# Shaping a nanobody against a cyanobacterial NUDIX hydrolase

Let us begin with a leucine. It sat on a helix near the C-terminus of our target, a NUDIX hydrolase from Cyanobacteriota, and offered a nanobody both a greasy side chain and a backbone hydrogen-bond partner. Every structure here was computed, and every effect on binding was estimated from those models rather than measured.

The target sequence: MAKITTLSIPQSAVIPYRIQDGKLEILLITSSGGKRWIIPKGMIEIFMKPHDSAAKEAWEEAGVVGEVSETPIGTYSYKKSGCTFLVEVFALRVDTVFHHWPEAKIRKREWLSYKQAIKRIEESDLKQILLEFPLHIMSV

The starting nanobody: QVQLVESGGGLVRTGGSLRLSCAASGSILRANNVKWYRQAPGLQREWIATIDILDVTLYASSVEGRFTGSRENEETVYLYLNNLEPEDTAVYYCEVTDLRLRQSYWGQGTQVTVSS

Backbone model:
Amino acid sequence: MAKITTLSIPQSAVIPYRIQDGKLEILLITSSGGKRWIIPKGMIEIFMKPHDSAAKEAWEEAGVVGEVSETPIGTYSYKKSGCTFLVEVFALRVDTVFHHWPEAKIRKREWLSYKQAIKRIEESDLKQILLEFPLHIMSV
Amino acid sequence: QVQLVESGGGLVRTGGSLRLSCAASGSILRANNVKWYRQAPGLQREWIATIDILDVTLYASSVEGRFTGSRENEETVYLYLNNLEPEDTAVYYCEVTDLRLRQSYWGQGTQVTVSS
């Protein structure tokens, strides 16, 4: 007897952030088509933990490295080409911003205030994760 | 025990304005995001606004430009309702979710009625 289950393709992502002059800033990148602002994300690489895979995407897509959280701060799903993707979202405290990085020719990146980052993102579920973001990174 | 209390509802004409309040003692409002919902008769509850702990606000498209949320102090949050229309008639609720306890707290609601 076969069970029919909804299959979701796992991805992982990071919200790259820094505290600049006491203020929270978020790094966003353009999608590969250049029309939307997103966070770094990608398919979870074989033999990697989701948070390590997401940190690698941050390097490749956004040219940043730092300390990534081991526990996801949220998840969201989206549909593309008939598939459902489930994205685990991690926090990345950026230590270093590199001038040259693998996808620099196809991606723009921009540091935004926390408020501006929320307004720039189009995906509503990701906006909700961003609204909760300070509670995850500023609590002790 | 946590208690949220909404107030400020009432009957107004189309085009009118109201100020709703969400009040709670202690730090529950300051320490958490505050959300506003409404429920019209026969409809599902609708999220309409969030005021986060950094005072960033986000609104549902149905109310953006007409409603404004703000924190006034540690124990009170307001929702200003402007240019009200009959479709805004609903019971309005504030809500706080404490993520550490995984517990949602709701007020009892305040009725807003907009007449033609």

Numbered sequentially along each chain, with no antibody scheme, that leucine was target L131. Binder N33 in CDR1 hydrogen-bonded to its backbone, while T50, D52 and L58 in CDR2 packed against it. The binder's I53, L54 and V56 covered target Y114, K115, P134 and L135, and L99 in CDR3 met target E132 and L135.

Every replacement was made in the binder, and each variant was compared with its parent, the best design up to that point.

## N33V and L58N

We start with N33, bonded to the target's L131 backbone, and L58, which lay against target K127 and L131. With N33V and L58N, the binder might well have bound far less avidly, the model indicated, and the parent stayed. No reliable pose emerged. Valine has no hydrogen-bonding side chain and asparagine is a poor stand-in for a greasy one, so either could have been responsible.

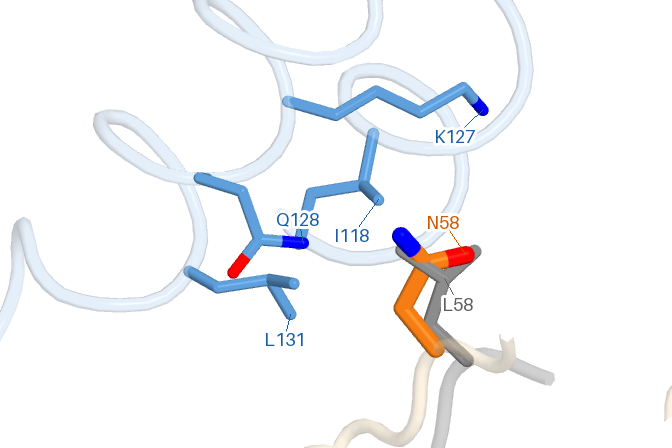
L58N beside target I118, K127, Q128 and L131, with the old side chain gray, the new one orange and target residues blue. The close-ups each come from a single predicted structure, whose polar contacts are dashed; a bond that most other predictions lack is treated as absent in the text.

## A31N

A31 in CDR1 only grazed target L135. Modeling suggested that, upon A31N, the binder lost affinity, so alanine remained. The complex was too uncertain for its contacts to explain why.

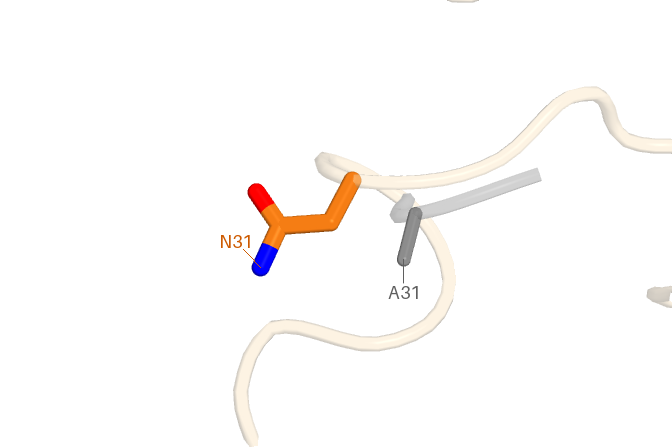
A31N, with no target residue near enough to draw.

## N33F and T50G

Both old residues engaged target L131, N33 by hydrogen bond and T50 by packing. Under N33F and T50G, predicted affinity fell steeply, and the pair was dropped. The model could not place the binder with confidence. The ring may have crowded the helix, or glycine may have left a hollow.

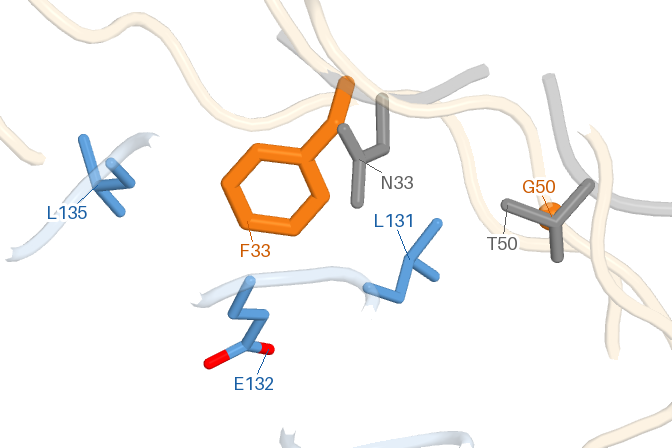
N33F and T50G with target L131, E132 and L135.

## L29I and D52N

L29 in CDR1 had no lasting target contact, whereas D52 hydrogen-bonded to target Y114 and packed against it and L131. The L29I and D52N variant, set against the parent, was a stronger predicted binder and took its place. I29 stayed out of the interface. N52 gave up packing on Y114 but kept that hydrogen bond and added one to the L131 backbone, while binder L58 reached target Q128. An amide can donate to a backbone carbonyl where a carboxylate cannot, a plausible explanation, although D52N was never tried alone.

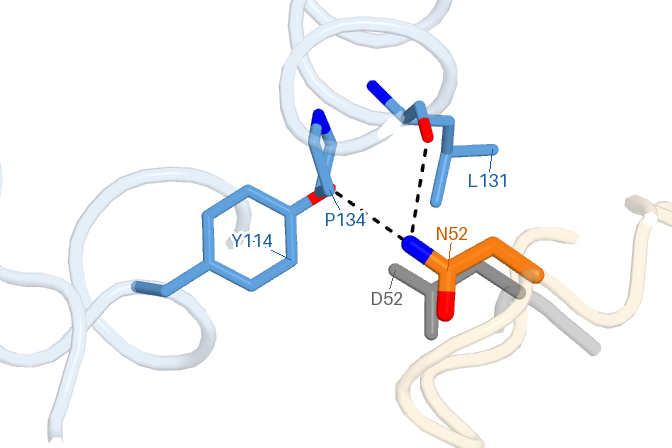
D52N with target Y114, L131 and P134.

## I53Y

I53 rested on target P134 and L135. I53Y on the binder sent predicted binding far below the parent's, and isoleucine stayed. There was no trustworthy pose to inspect, but this spot may be too snug for a long ring with a polar tip.

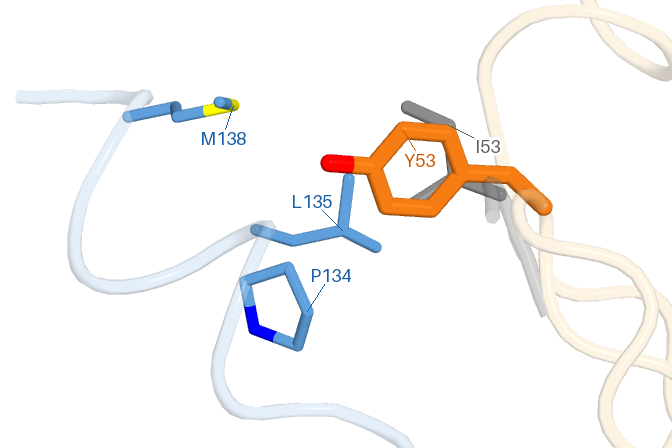
I53Y with target P134, L135 and M138.

## T57A, T97N and R102K

Now consider T57 in CDR2 and T97 and R102 in CDR3, none in steady contact with the target. According to the prediction, T57A, T97N and R102K together made the binder better at holding the target, and all were carried forward. A57 just brushed target L131 and the others remained unengaged, so the contacts did not explain the gain.

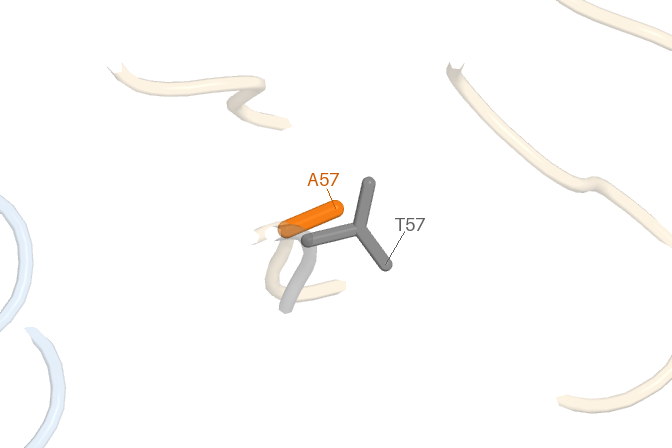
T57A, with no target residue close enough to show.

## N52I and I53V

N52 hydrogen-bonded to target Y114 and the L131 backbone, and I53 covered target P134 and L135. With N52I and I53V, the binder was expected to bind much less avidly, and the parent stood. No dependable complex was found. Isoleucine cannot make the amide's bonds, a likely cost, though the shorter valine may also have mattered.

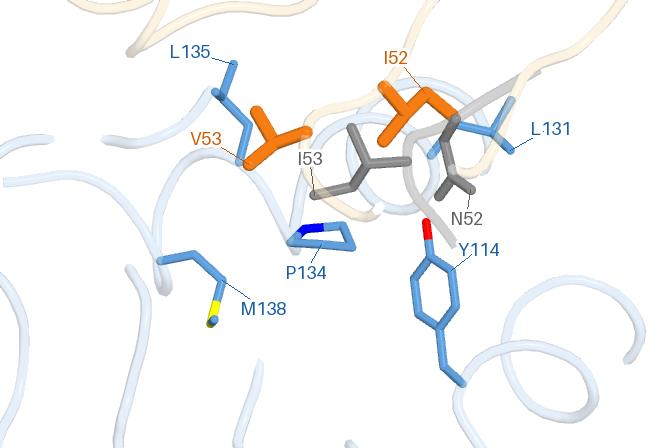
N52I and I53V with target Y114, L131, P134 and L135.

## L54Q

L54 leaned on the rings of target Y114 and P134. Modeling suggested that L54Q cost the binder affinity, so it was set aside. Q54 kept Y114 but let go of P134, and binder V56 lost Y114. Binder N33 recovered its bond to target L131, absent in the parent, and binder L99 reached target H136, evidently without making up the difference. A polar amide probably suited this nonpolar patch poorly.

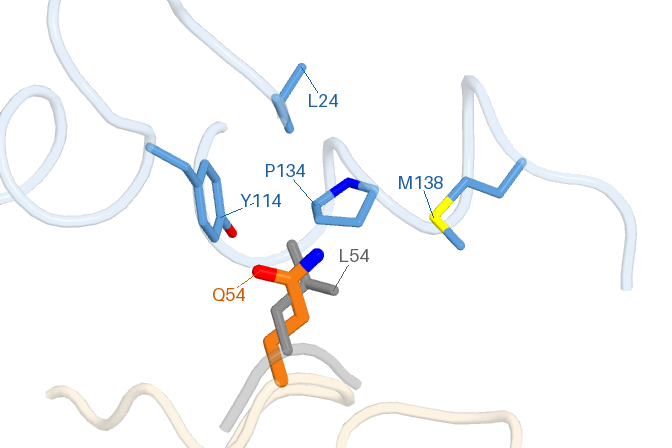
L54Q with target L24, Y114, P134 and M138.

## T50G and L54I

T50 sat against target L131, and L54 against target Y114 and P134. Under T50G and L54I, computed affinity went down sharply, leaving the parent in place. I54 kept both partners, but G50 scarcely reached L131. Binder V56 lost L131 too, and target Q128 met binder W47 instead of L58. That pattern cast suspicion on the glycine without isolating it.

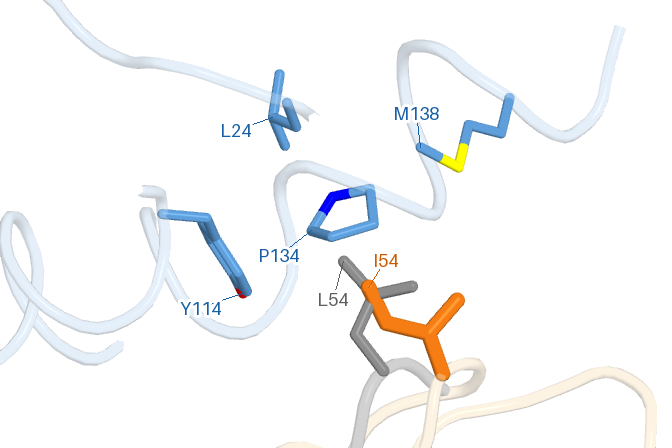
L54I with target L24, Y114, P134 and M138.

## T50Q, L54F and L58P

Those same positions now changed along with L58, which spanned target K127, Q128 and L131. The T50Q, L54F and L58P variant, set against the parent, was a far weaker predicted binder and was discarded. Its placement was uncertain. Proline may have disturbed the CDR2 backbone, but we cannot separate the three effects.

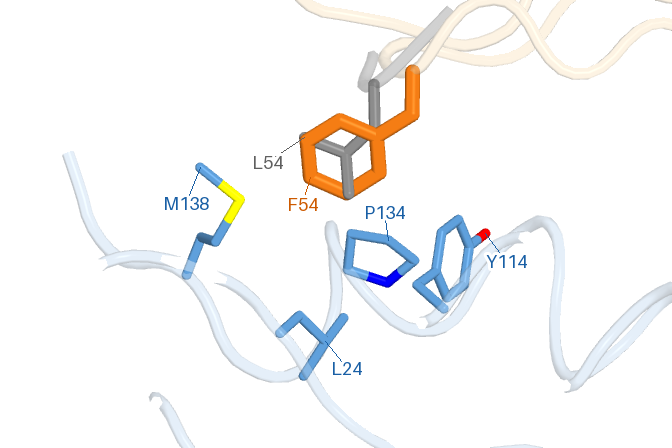
L54F with target L24, Y114, P134 and M138.

## L99F

Over in CDR3, the parent's L99 packed against target L135. L99F on the binder brought predicted binding up, and this variant became the parent. F99 held L135 and added target H136, presumably because the broad ring could cover both neighbors on the helix.

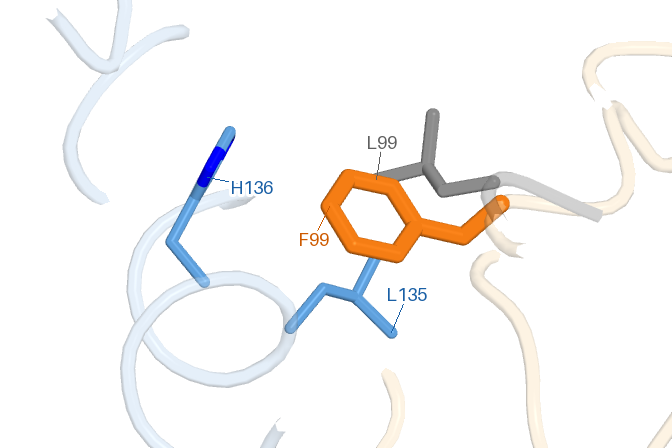
L99F with target L135 and H136.

## T50V and L58P

T50 still touched target L131, and L58 now lay across target I118, K127 and L131. According to the prediction, T50V and L58P made the binder much worse at holding the target, and neither was kept. V50 only skimmed L131, and P58 retained L131 alone. Proline probably lacked the reach of leucine, though loosening at position 50 could have contributed.

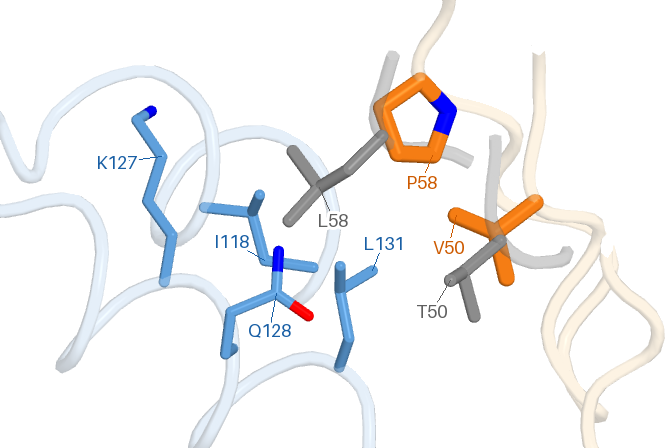
L58P and T50V with target I118, K127, Q128 and L131.

## I53T and L54P

These neighbors shared target P134, with I53 also on target L135 and L54 on target Y114. With I53T and L54P, the modeled binder might well have bound far less avidly, so the parent remained. T53 hardly met its partners, P54 kept both of its own, and binder L58 lost target I118. A smaller, polar residue at 53 or a constrained backbone at 54 could each have hurt.

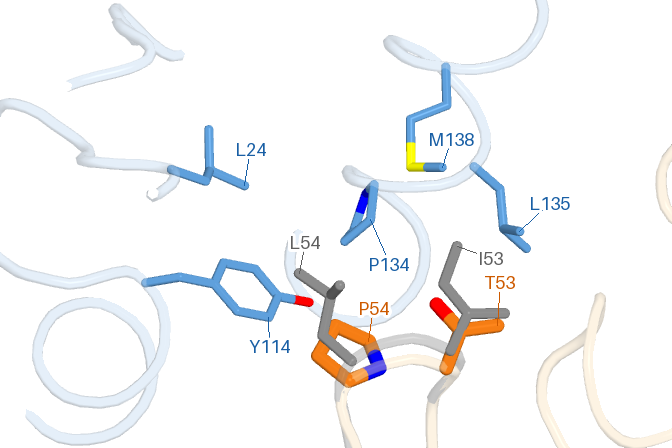
L54P and I53T with target Y114, P134 and L135 among the residues drawn.

## T50I and A57W

T50 packed against target L131, which A57 merely brushed. Modeling suggested that, upon T50I and A57W, the binder lost affinity, and the pair went no further. I50 made only glancing contact with target Q128 and L131, W57 found no steady partner, and binder L58 lost target I118. The added bulk apparently bought no useful packing.

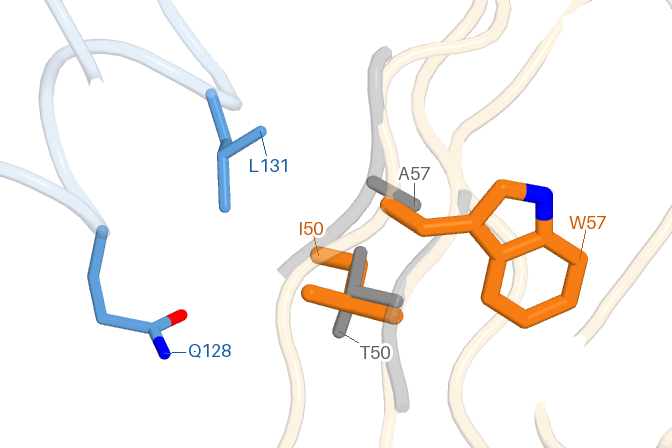
T50I and A57W with target Q128 and L131.

## V56D

V56 nestled against target Y114, K115 and L131. Under V56D, predicted affinity went down, and valine stayed. Notice that D56 did form a salt bridge with K115 and still touched Y114. However, it lost L131, and binder L58 lost target I118. The ion pair probably could not repay the lost packing and the cost of stripping water from a carboxylate.

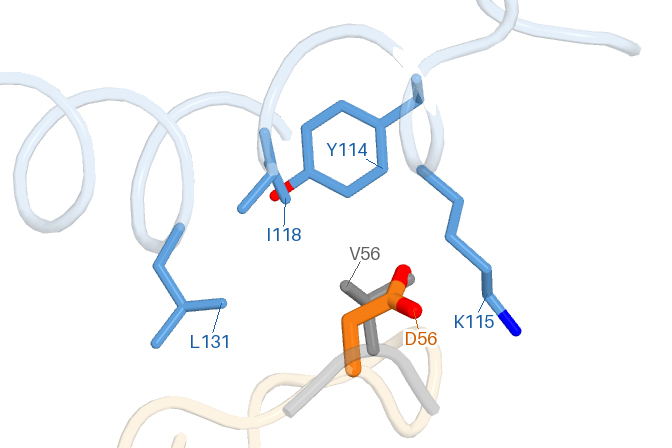
V56D with target Y114, K115, I118 and L131.

## T50H and L54W

We return to T50, on target L131, and L54, on target Y114 and P134. The T50H and L54W variant, set against the parent, was a stronger predicted binder and was adopted. H50 kept L131 and hydrogen-bonded to target Q128. W54 kept its partners and extended to target L24 and M138. Binder N33 regained its L131 backbone bond, while binder L58 lost target I118. Both rings seemed to add contacts while preserving their predecessors' packing, so neither can take sole credit.

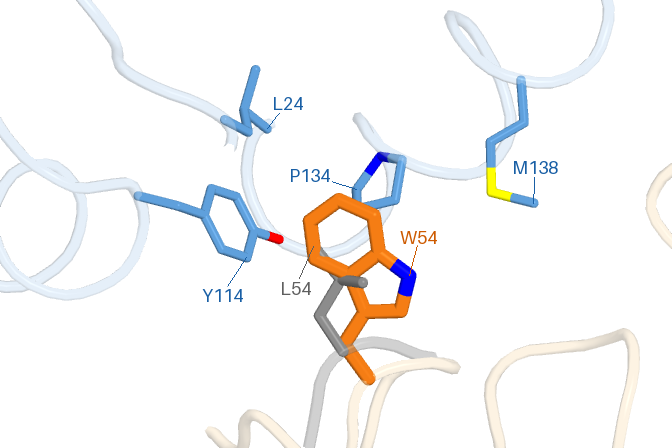
L54W with target L24, Y114, P134 and M138.

## L29I, T50H, D52N, L54W, T57A, T97N, L99F and R102K together

That variant was the best overall, predicted to bind far better than the starting nanobody. Its interface was modeled with confidence and also included a salt bridge from binder K35 to target E132.

The final sequence: QVQLVESGGGLVRTGGSLRLSCAASGSIIRANNVKWYRQAPGLQREWIAHINIWDVALYASSVEGRFTGSRENEETVYLYLNNLEPEDTAVYYCEVNDFRLKQSYWGQGTQVTVSS

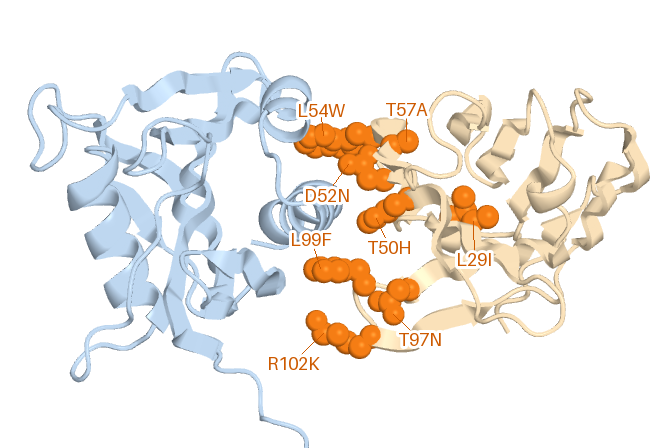
The whole final complex, with the target pale blue, the binder pale orange and side chains that differ from the start as orange spheres.

So what did this target want? The predictions favored nonpolar cover for its helical face, with neutral hydrogen-bonding groups around target L131. Those groups were binder N33 and N52 at the L131 backbone, N52 again at target Y114, and H50 at target Q128.

For the cover, they favored aliphatic side chains at binder 53, 56 and 58, and aromatic ones where more surface lay within reach: W54 toward target L24 and M138, and F99 toward target H136. Of the gains, only L99F was isolated.

They disfavored asparagine at binder 31, tyrosine at 53, glutamine at 54 and aspartate at 56, even with its salt bridge. Less directly, the combined replacements argued against glycine or branched aliphatic residues at 50, proline at 54 or 58, and nonpolar substitutes for the amides at 33 and 52.